Side chains at the interface of a minibinder and a PadR regulator

The starting design is a 73-residue minibinder with three helices, set against a PadR family DNA-binding transcriptional regulator from Actinomycetes. All structures and outcomes here are computed predictions, untested by experiment.

Target sequence: MKTEAVRGHLDGLLLAALEDGPLHGYAIITAVQERSGGVLELRTGTVYPALNRLERLGLLASDWQSVGERRRRCYALTGAGRRSLADERTGWRQFTAAIGAVLDPSAPAGSAPATGGRAPLGPVRHRPAT

Starting design: SEREQFEALARDIARRFKKSRRKARGLSPKSRKRLEKLLGDFEPIVRSGDLDLLQIMDDVVLGLEEDVERERQ

This is the structural model for those sequences.
């Protein structure tokens, strides 16, 4: 899947790649590609502006690491970054549940229709638009 | 001063790509193809004069160097 097709989700993918510890930019790109089974393809020129933006927002911090006589920029989640990732996951779970309820109305999660009148979980946000 | 930084970094990255290309001659076709793709990304960045983009390539070529050395060992 091309970089343009992942537009709008890139920030969450980058935060998720850093969840298990600091990575340099090349490793972040590789981690997203590997975790997606090669389906998501990120371009170098797209990833770095996003990393800069996330750092300016305080969601990442970067640090220079020595590699022989050279240095590389390593990125790590901040506390705000971990919270933002948690929020992204919650929103994604709610969104996919809502889509699933429409596409597959047999809603098997935690309720068989015959077990009682358990109200369906609300897939929409707590506060409606109106 | 910013132009001097750009030119020095571009020369350094170009030298490192050339060295990695030589080291990759015996490696898999997949590894050589990846190197050529990254080199294709580098040349437009040099023409752009954008130091931030060039700094991205510095990190990329470092990762490429590590991958090439690992495969050769």
């Amino acid at each position: 899947m091309k970089t343009e097709a992942v537009r709008g989700h890139l920030d969450g993918l980058l935060l998720a790649a850093l969840e298990d510890g600091p990575l340099h930019g090349y490793a972040i790109i590789t981690a997203v590609q590997e975790r997606s089974g090669g389906v998501l393809e990120l371009r170098t020129g797209t990833v770095y502006p996003a990393l800069n933006r996330l750092e300016r927002l305080g969601l990442l911090a970067s640090d220079w690491q020595s590699v022989g006589e050279r240095r590389r920029r390593c990125y790590a989640l901040t506390g705000a970054g971990r919270r933002s990732l948690a929020d992204e996951r919650t929103g994604w779970r709610q969104f996919t549940a809502a889509i699933g309820a429409v596409l597959d109305p047999s809603a098997p999660a935690g309720s068989a229709p015959a077990t009682g009148g358990r109200a369906p979980l609300g897939p929409v946000r707590h506060r409606p638009a109106t | 001063s910013e132009r001097e930084q750009f030119e020095a970094l571009a020369r350094d990255i170009a030298r490192r790509f050339k060295k990695s290309r030589r080291k990759a001659r015996g490696l898999s076709p997949k590894s050589r193809k990846r190197l050529e793709k990254l080199l294709g990304d580098f040349e437009p960045i040099v023409r752009s004069g954008d130091l931030d983009l060039l700094q991205i390539m510095d990190d990329v070529v470092l990762g490429l160097e590590e991958d090439v050395e690992r495969e050769r060992q």

Helix 3 of the binder makes most of the contacts. Its Ile56 rests on target Tyr48, Asp59 hydrogen bonds to the backbone of target Gly25 and Tyr26, and Leu62 lies against target Val67 and Arg72. Further along, Glu66 forms a salt bridge with target Arg72, while Asp67 joins Arg34 of helix 2 in hydrogen bonding to target Tyr26. On helix 1, Asp12 pairs with target Arg70, which also lies near the like charges of binder Arg15 and Arg16.

Each trial mutates the template, meaning the best design so far, and is compared with it.

Trial 1. What happens when binder Asp52, on helix 3, is mutated to Met?

Prediction: The mutation is computed to be unfavorable. Asp52 has no steady contact with the target, and the Met variant cannot be placed with confidence, so the contacts do not explain the loss.

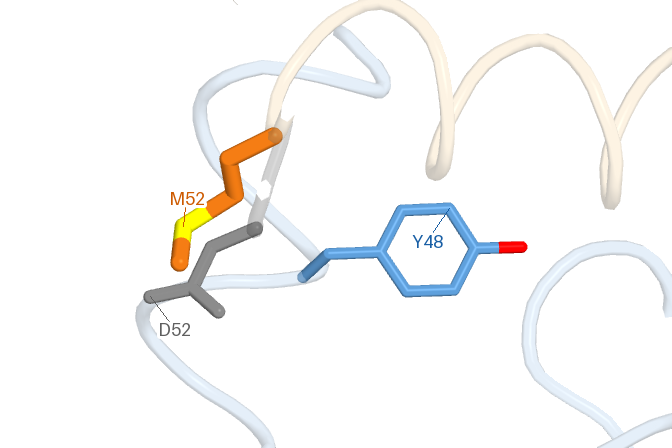
Asp52 to Met near target Tyr48, with the old side chain in gray, the new one in orange and the target in blue. Throughout, dashed lines are the polar contacts of just the one model drawn; a bond that most other predictions lack is treated as absent in the text.

Trial 2. How does the binder fare with Asp41 to Tyr, on helix 2?

Prediction: It is expected to be a weaker binder. Asp41 only grazes target Thr44, and with Tyr no reliable arrangement of the complex emerges. An aromatic ring may be too bulky here, or the carboxylate may matter more than its light contact suggests.

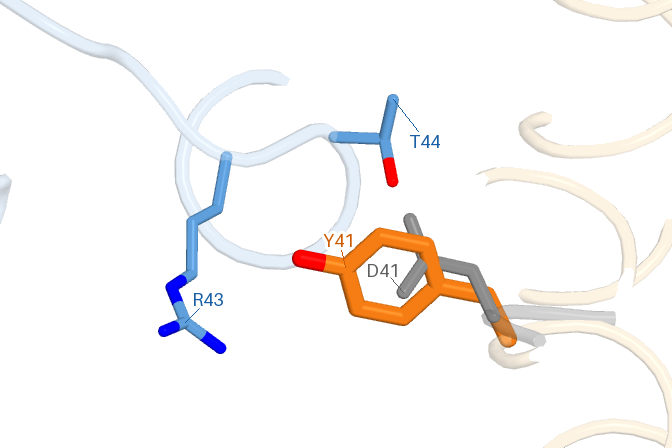
Asp41 to Tyr, overlaid on the template's pose, with target Arg43 and Thr44.

Trial 3. What follows from Asp59 to Glu, on helix 3?

Prediction: Predicted affinity is higher, and this variant becomes the template. Asp59 hydrogen bonds to the backbone of target Gly25 and Tyr26. Glu59 instead lies along target Arg72 and Arg73, forming both a backbone hydrogen bond and a salt bridge with Arg73. The extra methylene probably lets the same negative charge reach a more suitable, basic patch.

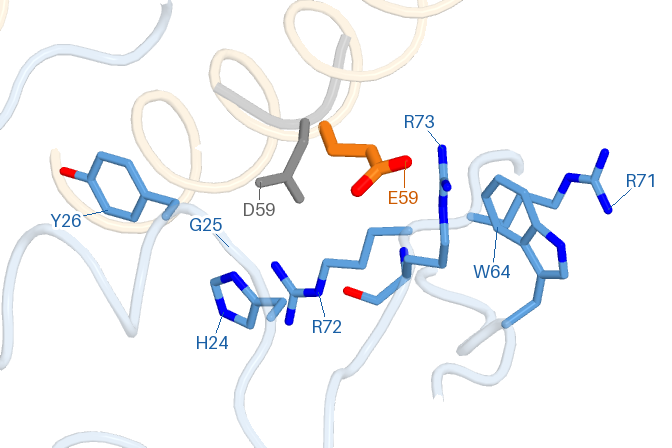
Asp59 to Glu among target residues including Gly25, Tyr26, Arg72 and Arg73.

Trial 4. What does Asp52 to Gly do on helix 3?

Prediction: It is predicted to destabilize the complex. Asp52 still has no steady partner on the target, and the variant's placement is uncertain. Glycine's flexibility could loosen the helix, but Met also fares poorly, so losing Asp itself may be the cost in these templates.

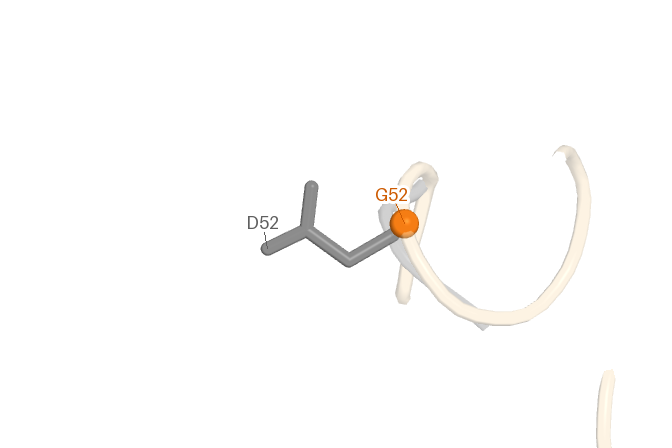
Asp52 to Gly, with no target residue near enough to be drawn.

Trial 5. What is the effect of Pro44 to Glu, on helix 2?

Prediction: The variant is a far better predicted binder and becomes the template. Pro44 makes no lasting contact, whereas Glu44 forms a salt bridge with target Arg43. Proline also lacks the amide hydrogen used in helical hydrogen bonds, so the gain may combine a new charge pair with a more regular helix.

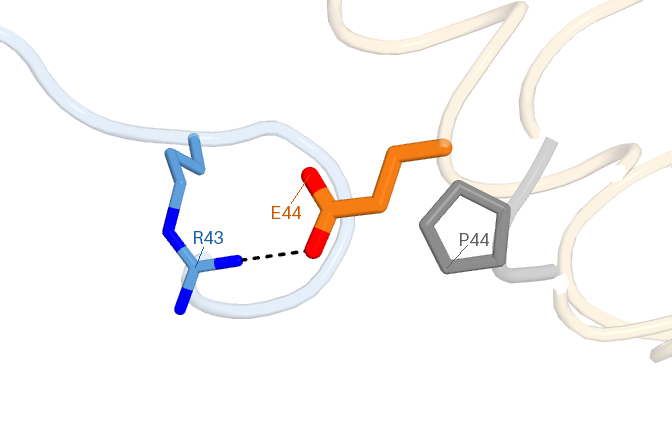
Pro44 to Glu beside target Arg43.

Trial 6. How does the complex respond to Asp58 to Gln, on helix 3?

Prediction: Predicted affinity is much lower. In the template, Asp58 forms a salt bridge with target Arg70, and the Gln variant finds no dependable position on the target. A neutral amide cannot replace that charge pair, which may be especially useful with binder Arg16 also close to Arg70.

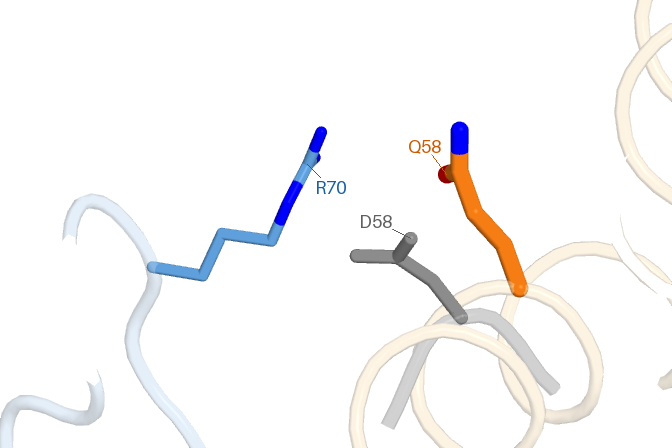
Asp58 to Gln beside target Arg70.

Trial 7. What comes of combining Lys33 to His, on helix 2, with Glu59 to Arg, on helix 3?

Prediction: The pair is computed to be strongly unfavorable. Lys33 only brushes target Glu41, while Glu59 rests on target Arg72 and hydrogen bonds to the backbone of Arg73. The variant cannot be placed reliably. Repulsion between Arg59 and those arginines is a plausible cause, though neither mutation is tested alone.

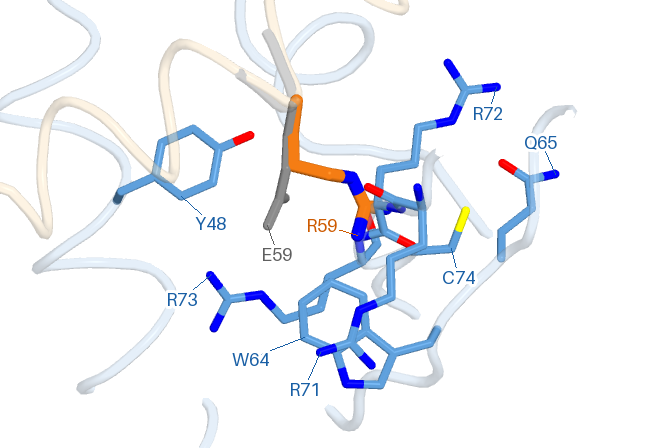
Glu59 to Arg, overlaid on the template's pose, near target Trp64, Arg71, Arg72 and Arg73.

Trial 8. What happens with Leu62 to Phe, on helix 3?

Prediction: This is expected to be a much weaker binder. Phe62 touches target Val67 and Arg70, as Leu62 does, but binder Glu59 loses its hydrogen bond to the backbone of target Arg73. The larger ring may shift helix 3 enough to disturb a contact one turn away.

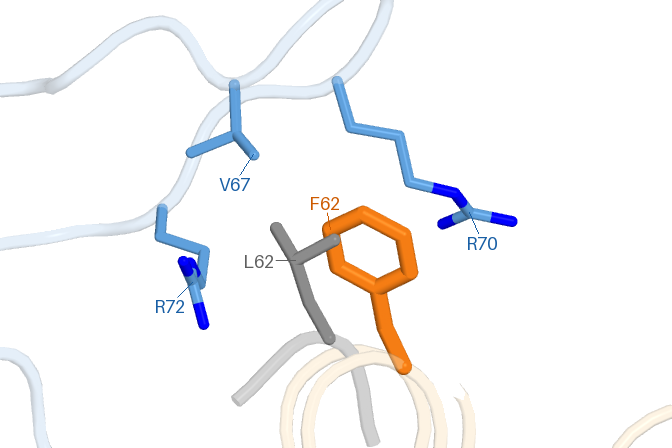
Leu62 to Phe with target Val67, Arg70 and Arg72.

Trial 9. How does Asp41 to Trp, on helix 2, compare with the template?

Prediction: It is predicted to destabilize the complex greatly. Asp41 now sits against target Arg43 and Thr44 and hydrogen bonds to both the backbone and side chain of Thr44. The Trp variant has no well-defined placement, probably because a bulky indole cannot reproduce this close polar fit.

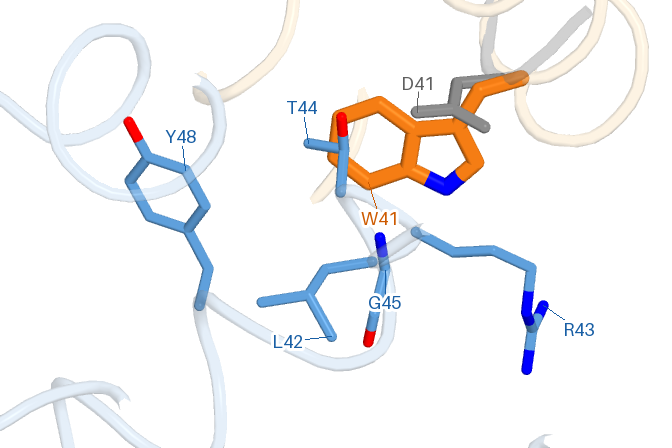
Asp41 to Trp, overlaid on the template's pose, near target Arg43, Thr44 and Tyr48.

Trial 10. What does Glu44 to Trp do on helix 2?

Prediction: The result is a far poorer predicted binder. The salt bridge from Glu44 to target Arg43 disappears, and Trp44 finds no steady partner. Binder Asp41 takes up a salt bridge with Arg43 but stops packing against target Thr44, and binder Lys37 pairs with target Glu41. These new charge pairs apparently do not make up for the old arrangement.

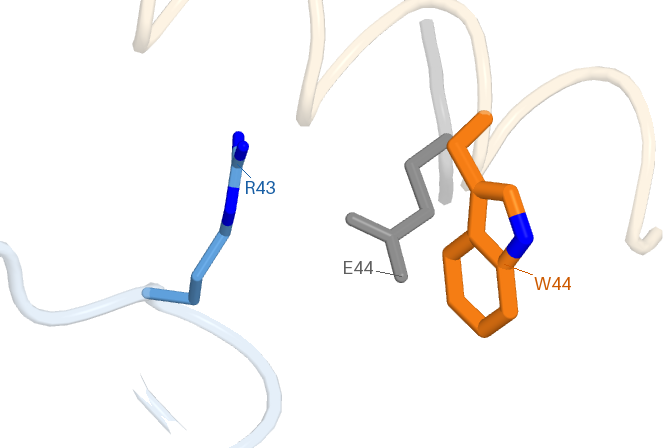
Glu44 to Trp beside target Arg43.

Trial 11. What follows from Asp41 to Thr, on helix 2?

Prediction: Predicted affinity is far lower. Where Asp41 hydrogen bonds to target Thr44, the Thr variant gives no trustworthy structure of the complex. Since Thr is small, bulk alone cannot explain the losses at this position. Tyr, Trp and Thr all lack the carboxylate, which is likely what the site needs.

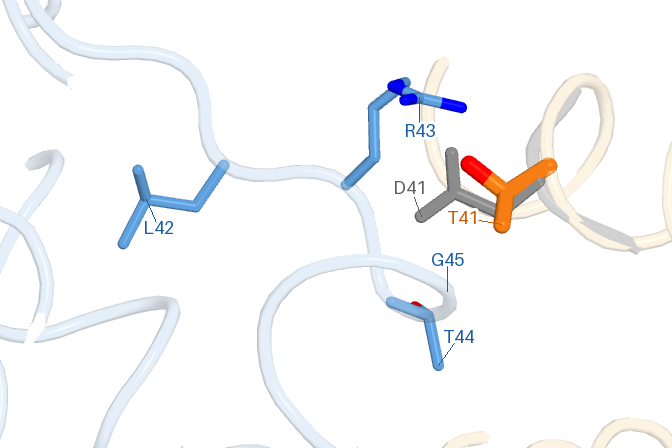
Asp41 to Thr, overlaid on the template's pose, with target Leu42, Arg43, Thr44 and Gly45.

Trial 12. What comes of combining Lys33 to Arg, on helix 2, with Ile56 to Phe, on helix 3?

Prediction: The pair is computed to be strongly favorable, and both mutations enter the template. Ile56 packs only against target Tyr48, whereas Phe56 reaches Gly25, Thr44, Val47, Tyr48 and Leu51. Arg33 gives up the faint contact of Lys33 with target Glu41. Elsewhere, binder Arg34 settles against target Thr30, and binder Asp52 against Tyr48. Filling a largely nonpolar pocket is a plausible explanation, but the two mutations' shares cannot be separated.

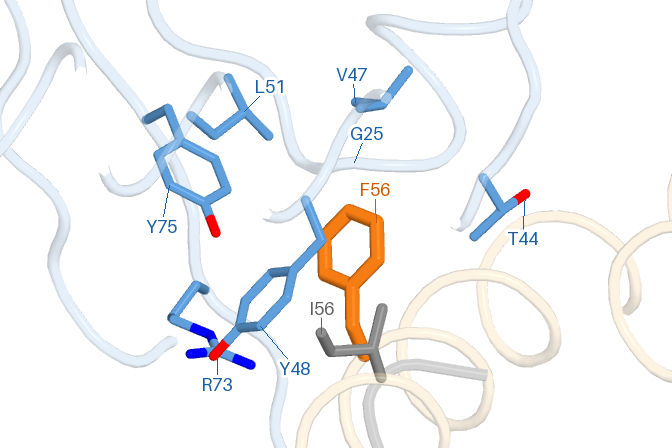
Ile56 to Phe among target residues including Gly25, Thr44, Val47, Tyr48 and Leu51.

Trial 13. How does the binder fare with Lys37 to Ser, on helix 2, plus Leu64 to Ala, on helix 3?

Prediction: Predicted affinity is about the same, and the template stays. Lys37 lies against target Glu41 and hydrogen bonds to the backbone of Leu42, while Ser37 does neither. Ala64 still touches target Tyr26, as Leu64 does. Binder Asp41 gains a salt bridge with target Arg43, which may offset what is lost.

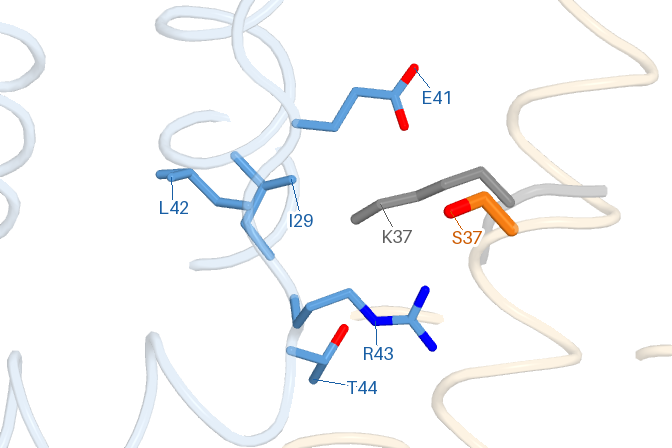
Lys37 to Ser near target Glu41, Leu42 and Arg43.

Trial 14. What is the effect of Phe56 to Tyr, on helix 3?

Prediction: The variant is a poorer predicted binder. Tyr56 keeps the contacts with target Gly25, Thr44, Tyr48 and Leu51 but loses Val47. Binder Asp52 also stops resting on Tyr48, although binder Leu53 gains target Pro49. The added hydroxyl is probably awkward in nonpolar surroundings and changes how the ring sits.

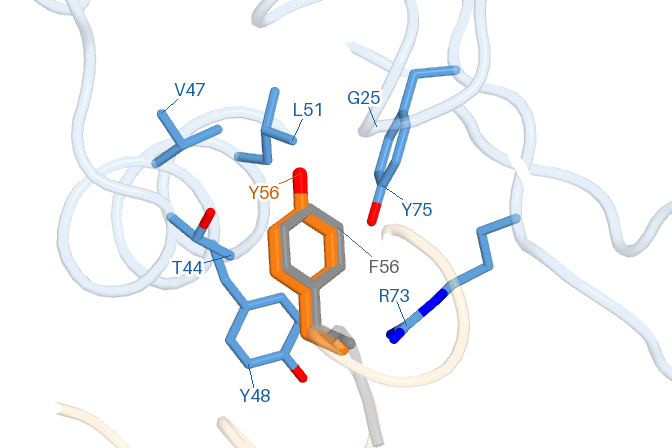
Phe56 to Tyr among target residues including Val47, Tyr48 and Leu51.

Trial 15. What happens with Lys37 to Arg, on helix 2?

Prediction: The mutation is computed to be roughly neutral and is not kept. Arg37 stays against target Glu41 and forms a salt bridge with it, but lacks the lysine's hydrogen bond to the backbone of target Leu42. One polar contact seems to stand in for the other.

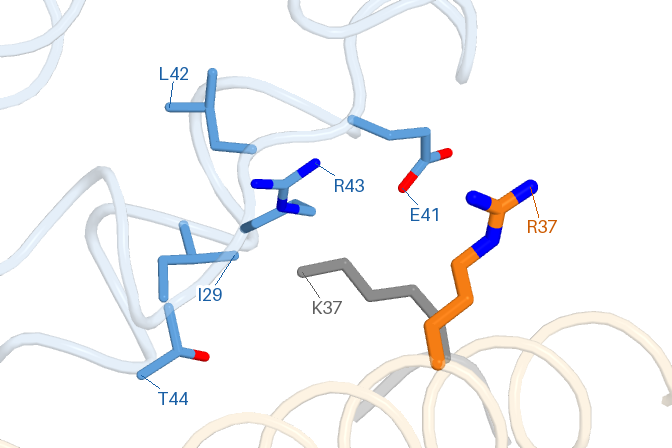
Lys37 to Arg near target Ile29, Glu41 and Leu42.

Trial 16. How does the complex respond to Leu53 to Asp, on helix 3?

Prediction: Its predicted stability is about the same, so Leu53 remains. Leu53 lies over target Gly45 and Tyr48, while Asp53 only skims them and Pro49. That a charged residue can replace it suggests that this patch is partly exposed to water and its packing adds little.

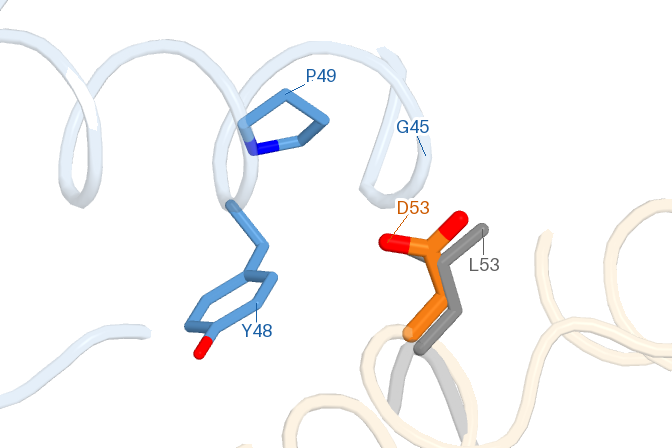
Leu53 to Asp with target Gly45, Tyr48 and Pro49.

Trial 17. What does Asp52 to Gly do on helix 3 of the present template?

Prediction: The variant is expected to bind about as well, and the template is unchanged. Asp52 rests on target Tyr48, which Gly52 hardly reaches, while binder Leu53 gains a contact with target Pro49. The same mutation is computed to be unfavorable in trial 4, so the more extensive interface may now depend less on this position.

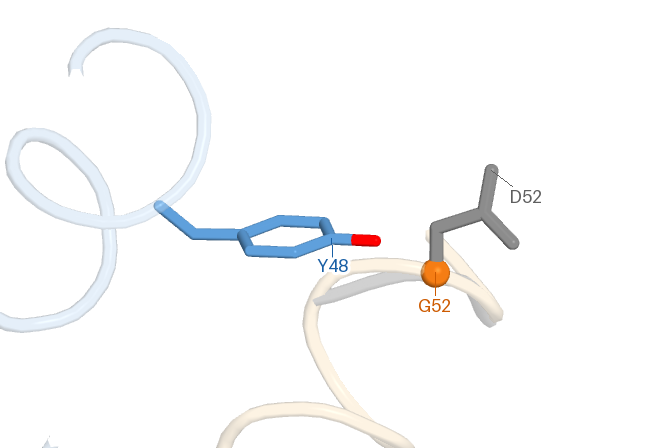
Asp52 to Gly beside target Tyr48.

Trial 18. What follows from Glu59 to Gln, on helix 3?

Prediction: Predicted affinity is essentially unchanged, and Glu59 stays. Gln59 loses the salt bridge with target Arg73 but keeps the hydrogen bond to its backbone and the packing against target Trp64 and Arg72. Taken with trial 3, this suggests that reach and hydrogen bonding matter more here than negative charge.

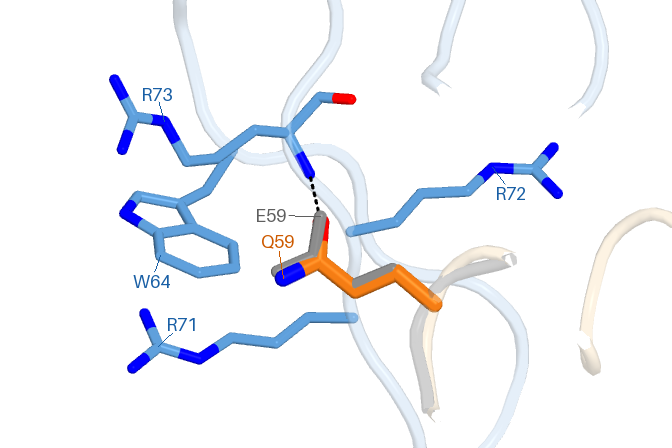
Glu59 to Gln with target Trp64, Arg71, Arg72 and Arg73.

Trial 19. How does Arg34 to Met, on helix 2, compare with the template?

Prediction: It is a comparable predicted binder and is not carried forward. Met34 keeps the contact with target Thr30 but loses the arginine's packing against Tyr26 and its salt bridge with target Glu34. New contacts from binder Lys30 to target Glu34, and from binder Leu53 to target Pro49, may compensate.

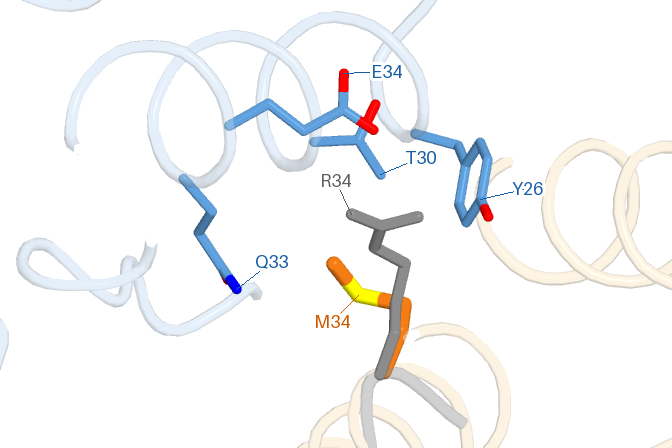
Arg34 to Met with target Tyr26, Thr30, Gln33 and Glu34.

The best design overall is the template from trial 12, carrying Lys33 to Arg, Pro44 to Glu, Ile56 to Phe and Asp59 to Glu. It is a far better predicted binder than the start, and its interface is modelled with confidence.

Final design: SEREQFEALARDIARRFKKSRRKARGLSPKSRRRLEKLLGDFEEIVRSGDLDLLQFMDEVVLGLEEDVERERQ

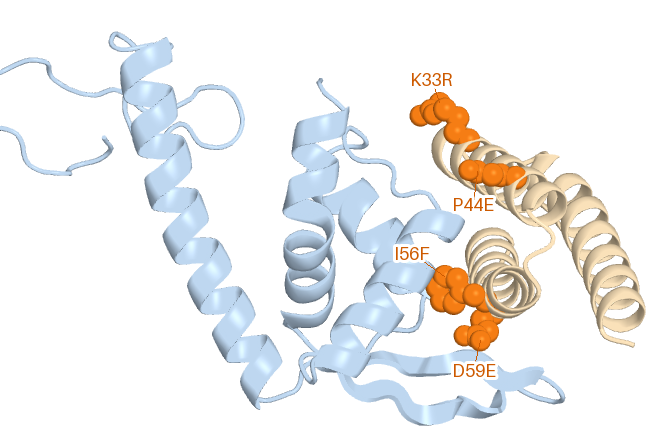
The whole final complex, with the target in pale blue, the binder in pale orange and the side chains that differ from the start as orange spheres.

Against this target, the predictions favor acidic side chains at three binder positions: Asp41 to hydrogen bond with target Thr44, Glu44 to pair with target Arg43, and Asp58 to pair with target Arg70. At binder position 59 they favor Glu or Gln, long enough to reach the backbone of target Arg73. For nonpolar packing they favor Leu62 against target Val67, and Phe56, introduced together with Arg33, in the pocket by target Val47, Tyr48 and Leu51.

Binder positions 34, 37, 53 and 64 tolerate the replacements tried, as does Gly at 52 in the final template. The predictions argue against giving up the carboxylates at 41, 44 or 58, enlarging Leu62 to Phe, adding a hydroxyl to Phe56 and, less certainly, placing a positive charge at 59 beside the target's arginines.